# Shaping an antibody against a bacterial excisionase

The binder, an antibody Fv, covers a surface of the excisionase from Betaproteobacteria where helices lie beside two strands and their connecting loop. The patch is largely polar and rich in basic side chains. Every structure and outcome here is a computational prediction, and none comes from an assay.

Target sequence: MNKPKISLQTWLAQNYVASEAPHINTARRWCHDGLIYPLPEKHGREYYLTPDARYVGKNGPTLLERMNNGQASQHS

Starting binder: VH: QVQLQQPGAELVKPGASVKMSCKASGYTFTDYWITWVKQRPGQGLEWIGDIDPQLGDKNYNEKFKSKATLTVDTSSSTAYMQLRSLTSEDSAVYYCARLKEFDDRPGFMMDYWGQGTSVTVSS VL: DIVLTQSPVSLAVSLGQRATISCRASESLYHEGYDQLYWYQQKPGQAPKLLIYRASNLQSGIPARFSGSGSRTDFTLTIHPVEADDVATYYCQQSSPESFTFGGGTKLEIK

The two are predicted to dock like this:
Amino acid sequence: MNKPKISLQTWLAQNYVASEAPHINTARRWCHDGLIYPLPEKHGREYYLTPDARYVGKNGPTLLERMNNGQASQHS
Amino acid sequence: QVQLQQPGAELVKPGASVKMSCKASGYTFTDYWITWVKQRPGQGLEWIGDIDPQLGDKNYNEKFKSKATLTVDTSSSTAYMQLRSLTSEDSAVYYCARLKEFDDRPGFMMDYWGQGTSVTVSS
Amino acid sequence: DIVLTQSPVSLAVSLGQRATISCRASESLYHEGYDQLYWYQQKPGQAPKLLIYRASNLQSGIPARFSGSGSRTDFTLTIHPVEADDVATYYCQQSSPESFTFGGGTKLEIK
């Protein structure tokens, strides 16, 4: 079942304690640079993520992570 | 002490282009988007578009997509808007404003404004 | 696009009285816990200045005689008491992820 997407700000609040969360500008750069899996969806100026999205860095998701989330290809 | 400095006036001919500047000071330029707003004489405010100096992302009002081009020069903390194919309908005051993003929920507000550039298109 | 309709187009209010300005949106502006409606003041010959953000929050440095109220599609800016310095045009503005739109403006004059 597809989970509804949440805003980047909501995702930060759900996934980090307030004192350890990255600044919104850093998190936006993560979304822009493809460092979050599954890939965020961009609506105008804002990014929207599945609640279980994770920072995976430049190496990207493992094969198992991609199969479990149903993502077939990287975003272009 | 946040400031957005714009040239006061530009006189241009129909069919020409004009490129106007918005020089930011008093804050870290790449931390905030810059937005542009048009106001024709005696009329209301109309959003043109905005640009993220950090990532280069742009959003345009569809009405202005073929009219305006937004750029930034981060080394000089300056945003630019170029208007092309000028007509009398383009005679207006053009404001730049800083967009502050809320940390807790999506949204932007125009918290500081430049004083505007008056563009006059005349033969 | 979201359309904002302001009323009245202009009003004249005596010093010390209450001014009430309405902004109606073509669709709900409520998103993720907040109404995305903003109020600006523009004095003659000057740039707009932010007064109220997210419908009812007073911007830093703005006098408490300005207040915002409403939700969803119907919003109100209230100025009480009106002072001579309040002669200006007032605009509402919506913020969405894709766009900003402004109301047509309301001109406030002193009777």

Numbering runs sequentially along each chain, not by an antibody scheme. Each candidate is built on the template, the best design so far, and compared with it.

## Around the target's arginines

Heavy-chain D50 forms a salt bridge with target R45, while heavy-chain D104 grazes target Q9. Does D50->G/D104->E reduce affinity? Yes, predicted affinity drops sharply. No reliable bound structure emerges, so the new contacts are unknown. Losing the charge partner of target R45 is a plausible cause, though neither substitution is tested alone.

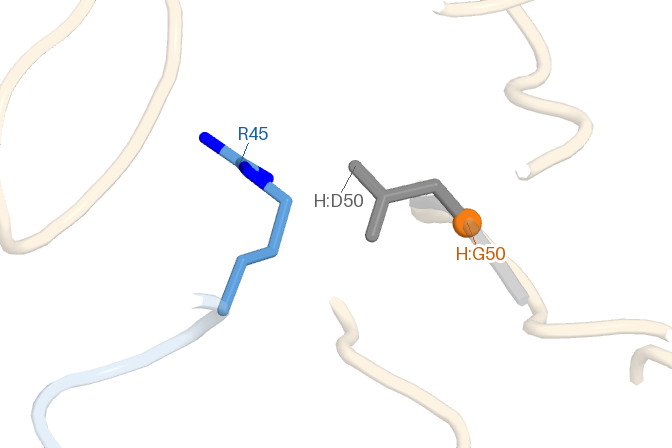
Heavy-chain D50->G is laid onto the template's pose by target R45, with the old side chain gray, the new one orange and the target blue. Each close-up shows one of several predicted models, with close polar atoms joined by dashes; a bond that most other predictions lack is treated as absent in the text.

Heavy-chain D57 brushes target H32, K42 and Y47, and light-chain F100 rests against target R45. Does heavy-chain D57->S/light-chain F100->E hold the target more tightly? Seemingly not; its modelled grip stays similar, and the template stands. The new glutamate forms a salt bridge with target R45, which may repay the lost aromatic packing.

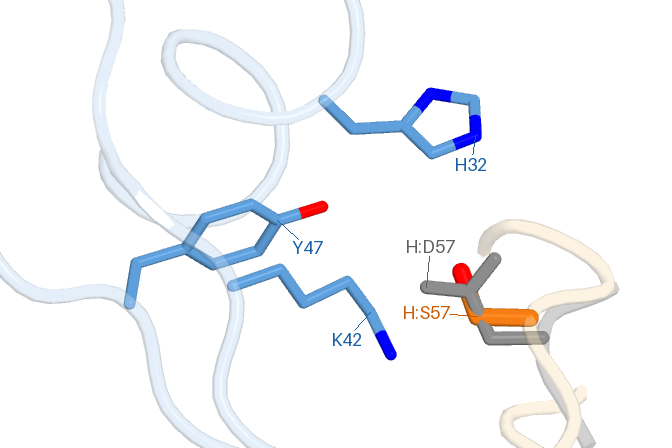
Heavy-chain D57->S appears with target H32, K42 and Y47.

Heavy-chain E101 hydrogen-bonds to target Q9 and pairs with target R28, but also lies near the acidic target E46. Should you prioritize E101->M? Yes; predicted binding rises, and this becomes the template. Methionine packs against target I24 and R28, while heavy-chain D52 takes up a salt bridge to that arginine. The gain probably comes from trading charge repulsion for nonpolar contact.

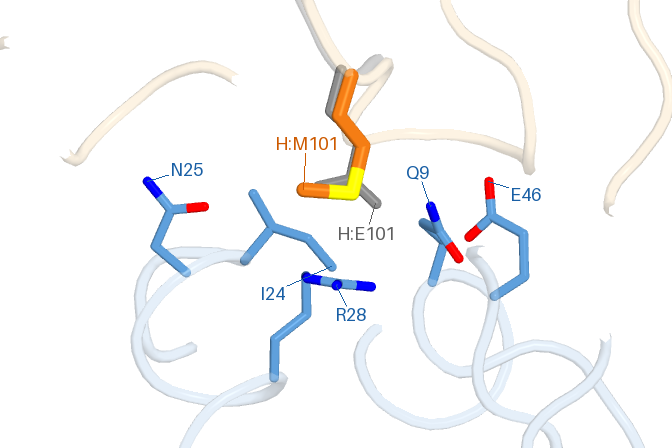
Heavy-chain E101->M sits among target Q9, I24, R28 and E46.

Heavy-chain D31 bonds through its backbone to target N25, and heavy-chain L55 lies across target R28, R29 and H32. Does D31->A/L55->Y lower affinity? Yes, computed affinity decreases. Tyrosine packs only against target H32, and both the alanine and heavy-chain Q54 lack the earlier hydrogen bonds to target N25. The fit along this helix appears to loosen.

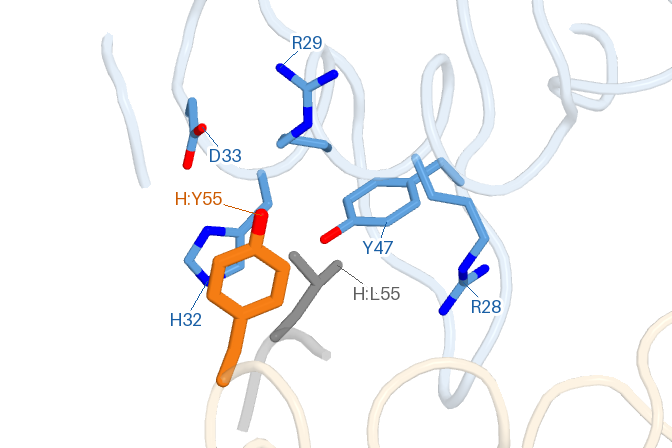
Heavy-chain L55->Y is shown with target R28, R29 and H32.

Heavy-chain M101 leans on target I24 and R28, and heavy-chain D103 also meets that isoleucine. Does M101->Q/D103->E grip more tightly? Seemingly yes, by prediction, and both substitutions enter the template. Glutamine hydrogen-bonds to target E46, while the longer glutamate keeps target I24 and bonds to target H23. A neutral amide can donate a hydrogen bond where the original acid faced repulsion, although either substitution could supply the gain.

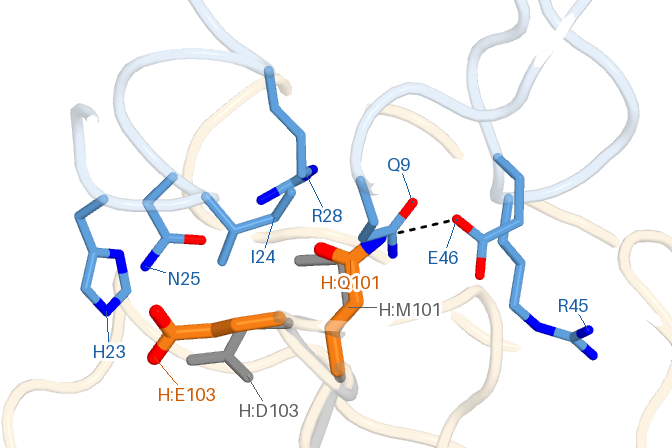
Heavy-chain M101->Q/D103->E appears with target H23, I24, R28 and E46.

## The strands and their connecting loop

Light-chain E98 sits against target G44. Is E98->T worth prioritizing? There is no particular reason; predicted binding is about unchanged, so glutamate stays. Threonine only skims target H43, G44 and R45, suggesting that the original contact contributes little.

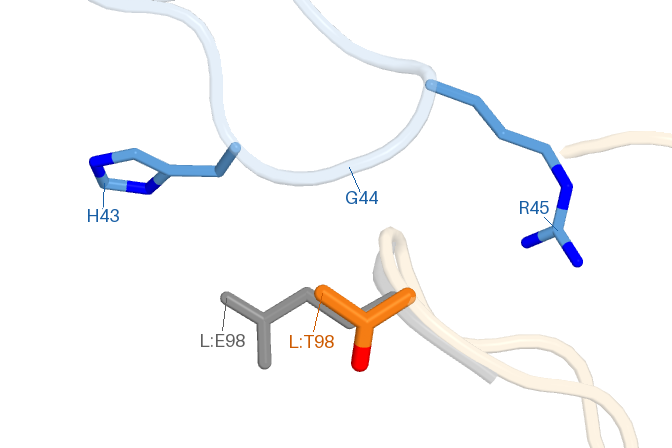
Light-chain E98->T is drawn beside target H43, G44 and R45.

Heavy-chain L55 covers target R28, R29 and H32, and heavy-chain D57 now has a salt bridge to target K42. Does L55->E/D57->Y reduce affinity? Yes, modelled affinity falls steeply. The glutamate takes over the bridge and bonds to target Y47, while tyrosine lies against target K42 and G44. Of leucine's packing, only that with target H32 survives, and the new polar contacts apparently cannot make up the difference.

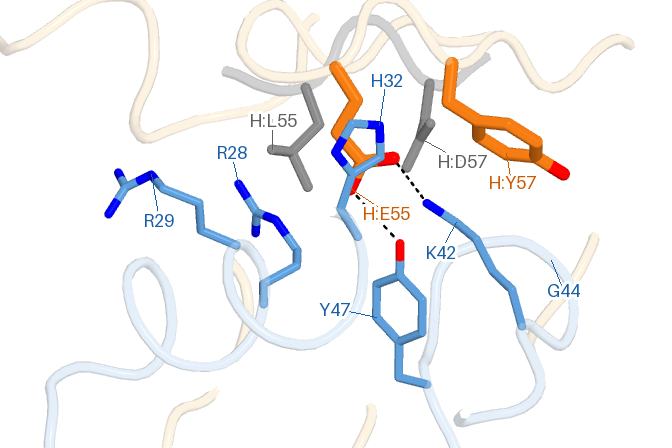
Heavy-chain L55->E/D57->Y appears with target R28, R29, H32, K42, G44 and Y47.

Light-chain P97 nestles against target H43 and E46, its backbone bonded to target R45, and heavy-chain Q101 bonds to target E46. Does heavy-chain Q101->Y/light-chain P97->H hold on more firmly? Seemingly not; its predicted grip loosens greatly. Tyrosine meets target I24 and R28, and histidine meets target H43 and Y48. Both sites lose their hydrogen bonds, perhaps because the larger rings shift the fit.

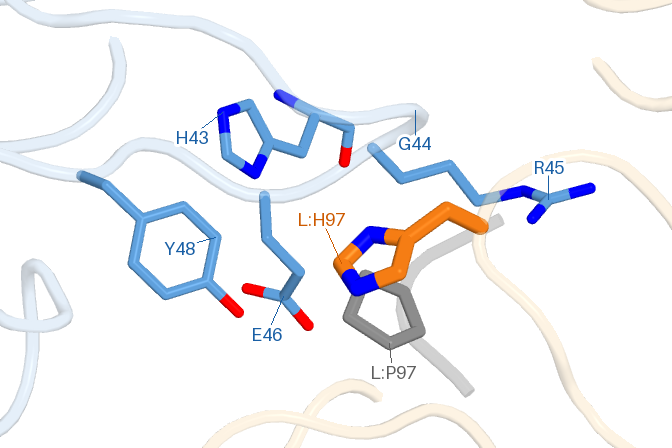
Light-chain P97->H is shown with target H43, R45, E46 and Y48.

Heavy-chain Q54 hydrogen-bonds to target R28 and the backbone of target N25, while light-chain P97 still contacts target H43, R45 and E46. Should heavy-chain Q54->R/light-chain P97->V be a priority? No; expected binding falls. Arginine still touches target N25 but gives up the hydrogen bonds and brings positive charge near target R29, a likely penalty. Valine makes only glancing contact around the target's loop.

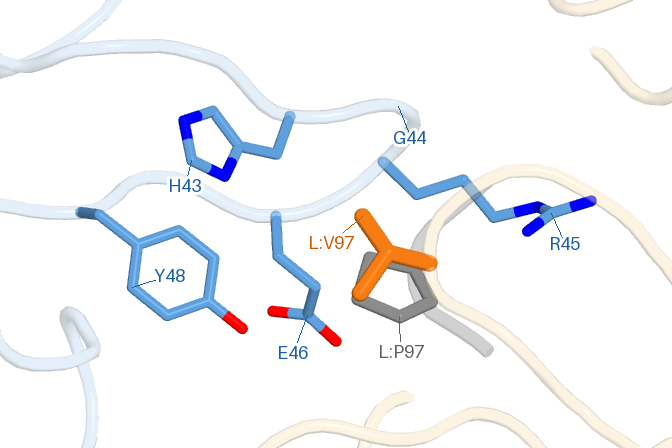
Light-chain P97->V appears with target H43, G44, R45, E46 and Y48.

Heavy-chain W33 spans target R28 and R45, and heavy-chain N59 touches target G44. Does W33->V/N59->Y cost affinity? Yes, the predicted loss is large. Tyrosine keeps the contact with target G44, but valine has no lasting hold on the target. Tryptophan's broad ring suits flat arginine groups, so its removal is the likelier cause.

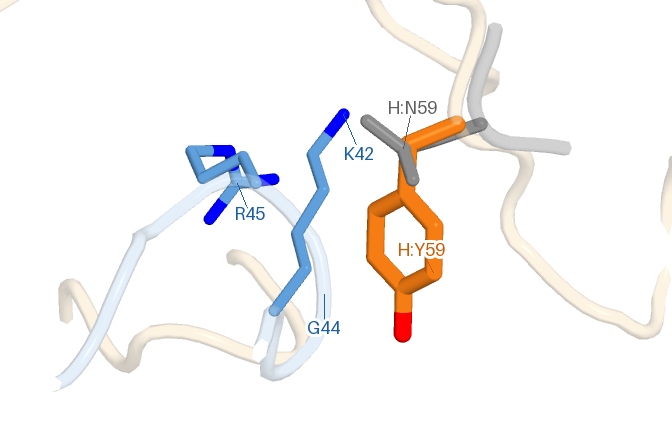
Heavy-chain N59->Y is drawn with target K42, G44 and R45.

## Where the heavy-chain loops meet the helices

Heavy-chain F102 bonds through its backbone to target Q9. Does F102->R cling more tightly? Seemingly not; its computed grip loosens. Arginine merely brushes target Q9, and heavy-chain Q101 and R105 lose their bonds to target E46 and Q9, respectively. Phenylalanine may help hold CDR-H3 in shape, so a side chain can matter even when the backbone makes the contact.

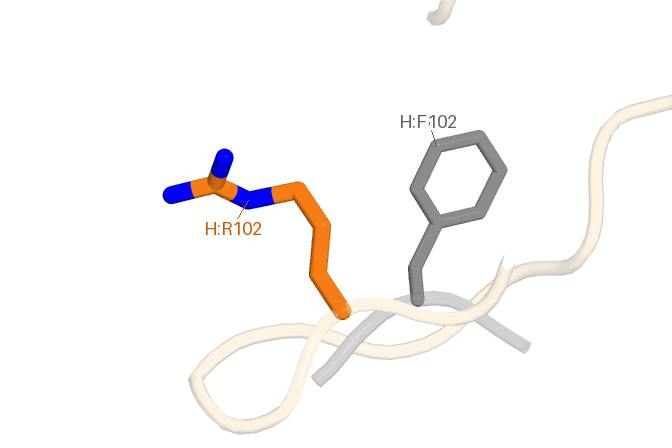
Heavy-chain F102->R is shown with no target residue near enough to draw.

Heavy-chain D52 pairs with target R28, and light-chain F100 lies against target R45. Should you favor heavy-chain D52->Y/light-chain F100->Y? No; predicted binding falls a long way. Each tyrosine packs against and hydrogen-bonds to its arginine, and the heavy-chain one also bonds to target N25. Yet the salt bridge disappears, along with the hydrogen bonds of heavy-chain Q54. A neutral ring is probably a poor replacement for a compact acid here.

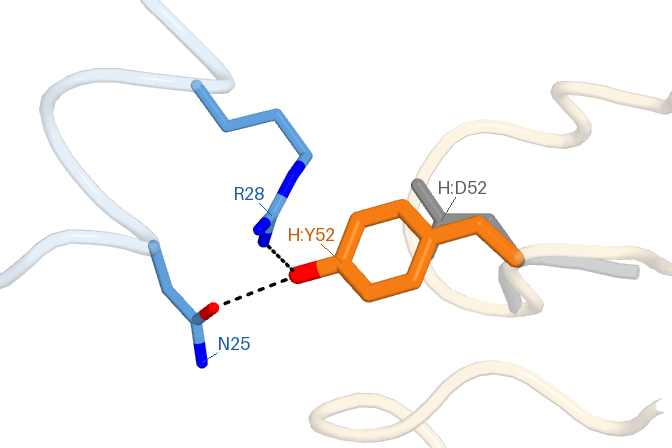
Heavy-chain D52->Y appears beside target N25 and R28.

Heavy-chain Q101 offers a hydrogen bond to target E46. Does Q101->W reduce affinity? Yes, modelled affinity decreases. Tryptophan spreads over target I24, R28 and R45 but loses that bond, and heavy-chain Q54, L55 and F102 also give up contacts. Its bulk seems to disturb more than its packing repays.

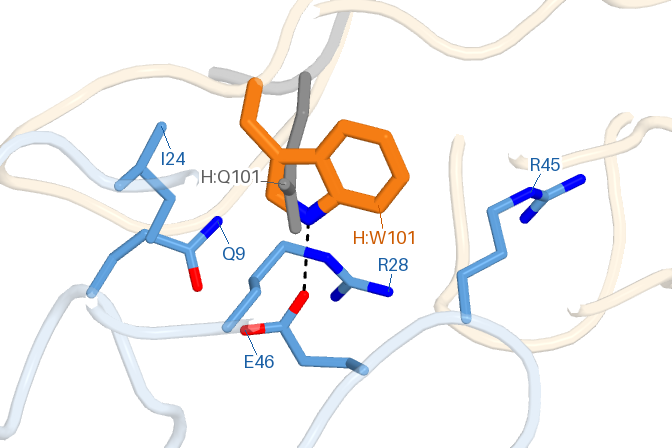
Heavy-chain Q101->W sits among target I24, R28, R45 and E46.

Heavy-chain R105 reaches target Q9 through a backbone hydrogen bond. Does R105->Y tighten the hold? Seemingly not; the predicted grip is similar, and arginine stays. Tyrosine only grazes target Q9, but heavy-chain P106 now settles against that residue, possibly offsetting the loss.

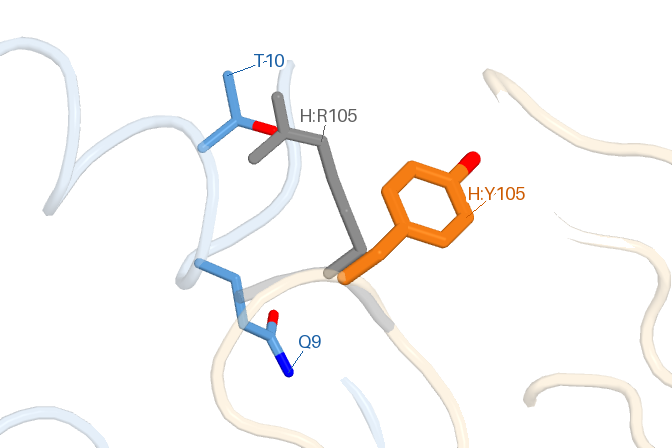
Heavy-chain R105->Y is drawn with target Q9 and T10.

Heavy-chain L55 rests on target R28, R29 and H32, while heavy-chain D57 pairs with target K42. Does L55->I/D57->N deserve priority? No; computed binding falls. Isoleucine packs only against target H32, and asparagine cannot form the salt bridge. Both substitutions look conservative, but branching, charge or both appear to matter.

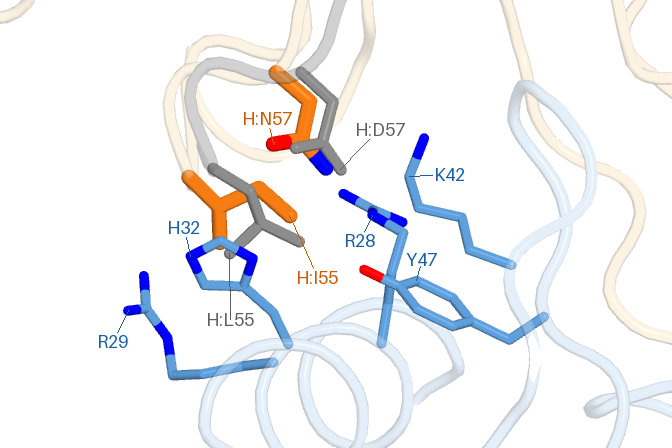
Heavy-chain L55->I/D57->N appears with target R28, R29, H32, K42 and Y47.

With heavy-chain L55 on that same helix and heavy-chain Q101 bonded to target E46, does L55->Q/Q101->K weaken affinity? Yes, predicted affinity drops heavily. The new glutamine touches target H32 and bonds to target Y47 and the backbone of target R28. Lysine bonds to target N25 but presses its positive charge against target R28. Repulsion and reduced helix packing may both contribute.

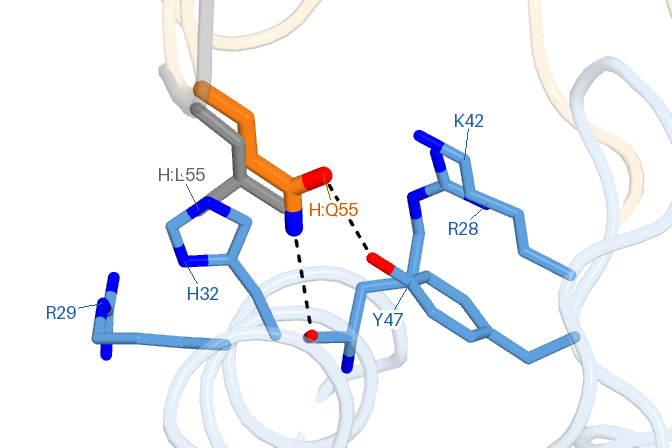
Heavy-chain L55->Q is shown with target R28, R29, H32 and Y47.

## Backbone contacts across the site

Heavy-chain P53 has no stable target contact, whereas light-chain P97 touches target H43 and E46 and bonds through its backbone to target R45. Does heavy-chain P53->T/light-chain P97->V hold on more tightly? Seemingly yes; predicted binding improves, and this becomes the template. Threonine also stays clear of the target, and valine only skims its loop. Elsewhere, heavy-chain D31, heavy-chain N59 and light-chain E32 gain contacts with target N25, R45 and Y48, respectively, while other contacts lapse. These shifts do not clearly explain the gain. Replacing proline may let the loops resettle, but the same valine appeared in a losing candidate and cannot take the credit alone.

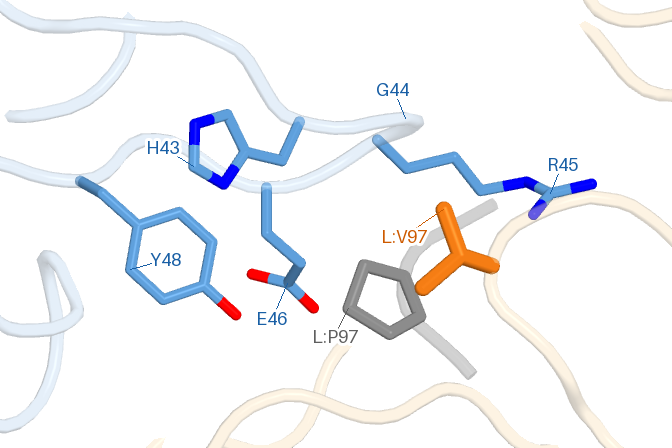
Light-chain P97->V is drawn beside target H43, G44, R45, E46 and Y48.

Heavy-chain D31 now bonds to target N25 through both side chain and backbone, and the backbone of heavy-chain G107 bonds to target E46. Should you prioritize D31->E/G107->N? No; expected binding declines. The backbone bonds persist, but glutamate loses the side-chain bond. It may be too long, or asparagine may strain a turn suited to glycine.

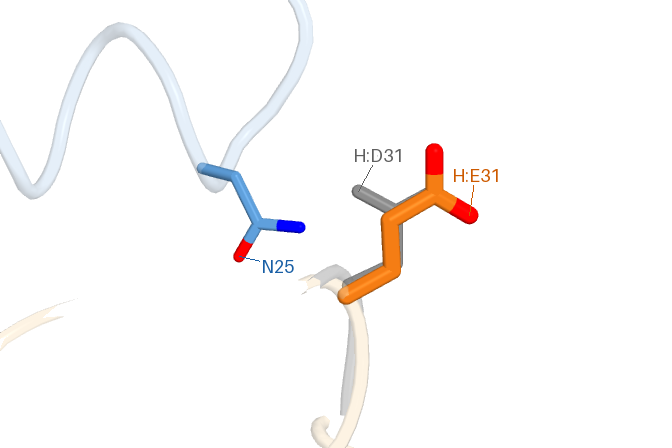
Heavy-chain D31->E appears next to target N25.

## The whole interface

The best design carries heavy-chain P53->T/E101->Q/D103->E and light-chain P97->V. Its predicted binding is far better than that of the starting binder, with moderate confidence in the modelled interface.

Its sequence: VH: QVQLQQPGAELVKPGASVKMSCKASGYTFTDYWITWVKQRPGQGLEWIGDIDTQLGDKNYNEKFKSKATLTVDTSSSTAYMQLRSLTSEDSAVYYCARLKQFEDRPGFMMDYWGQGTSVTVSS VL: DIVLTQSPVSLAVSLGQRATISCRASESLYHEGYDQLYWYQQKPGQAPKLLIYRASNLQSGIPARFSGSGSRTDFTLTIHPVEADDVATYYCQQSSVESFTFGGGTKLEIK

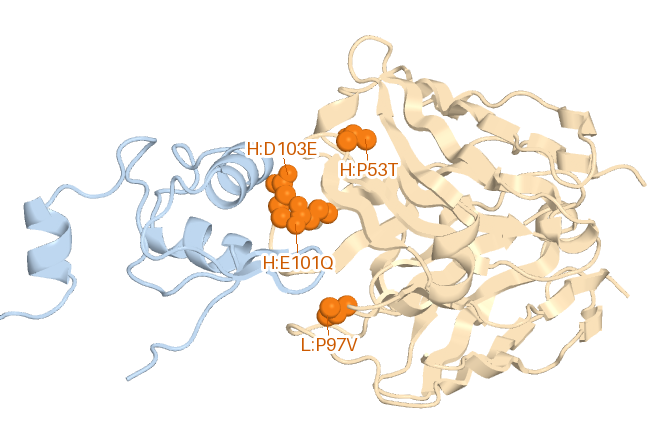
The whole complex shows the target in pale blue and the binder in pale orange, with side chains that differ from the start as orange spheres.

The predictions favor short acids facing the target's positive charges: heavy-chain D50, D52 and D57 opposite target R45, R28 and K42, respectively. Aromatic rings at heavy-chain W33 and F108 and light-chain F100 surround target R45, although the last position seems to tolerate an acid. Along the helix, they favor aspartate at heavy-chain 31, glutamine at 54 and leucine at 55. Much of this rests on paired substitutions, so individual contributions remain inferred.

At heavy-chain 101, between target R28 and E46, the preference is for a neutral, moderately sized side chain, best of all glutamine accompanied by heavy-chain E103. The predictions also favor keeping heavy-chain F102 and taking heavy-chain T53 together with light-chain V97. They argue against charges or large rings at heavy-chain 101, new positive charge beside the target's arginines, and gaining contacts at the expense of established salt bridges and helix packing.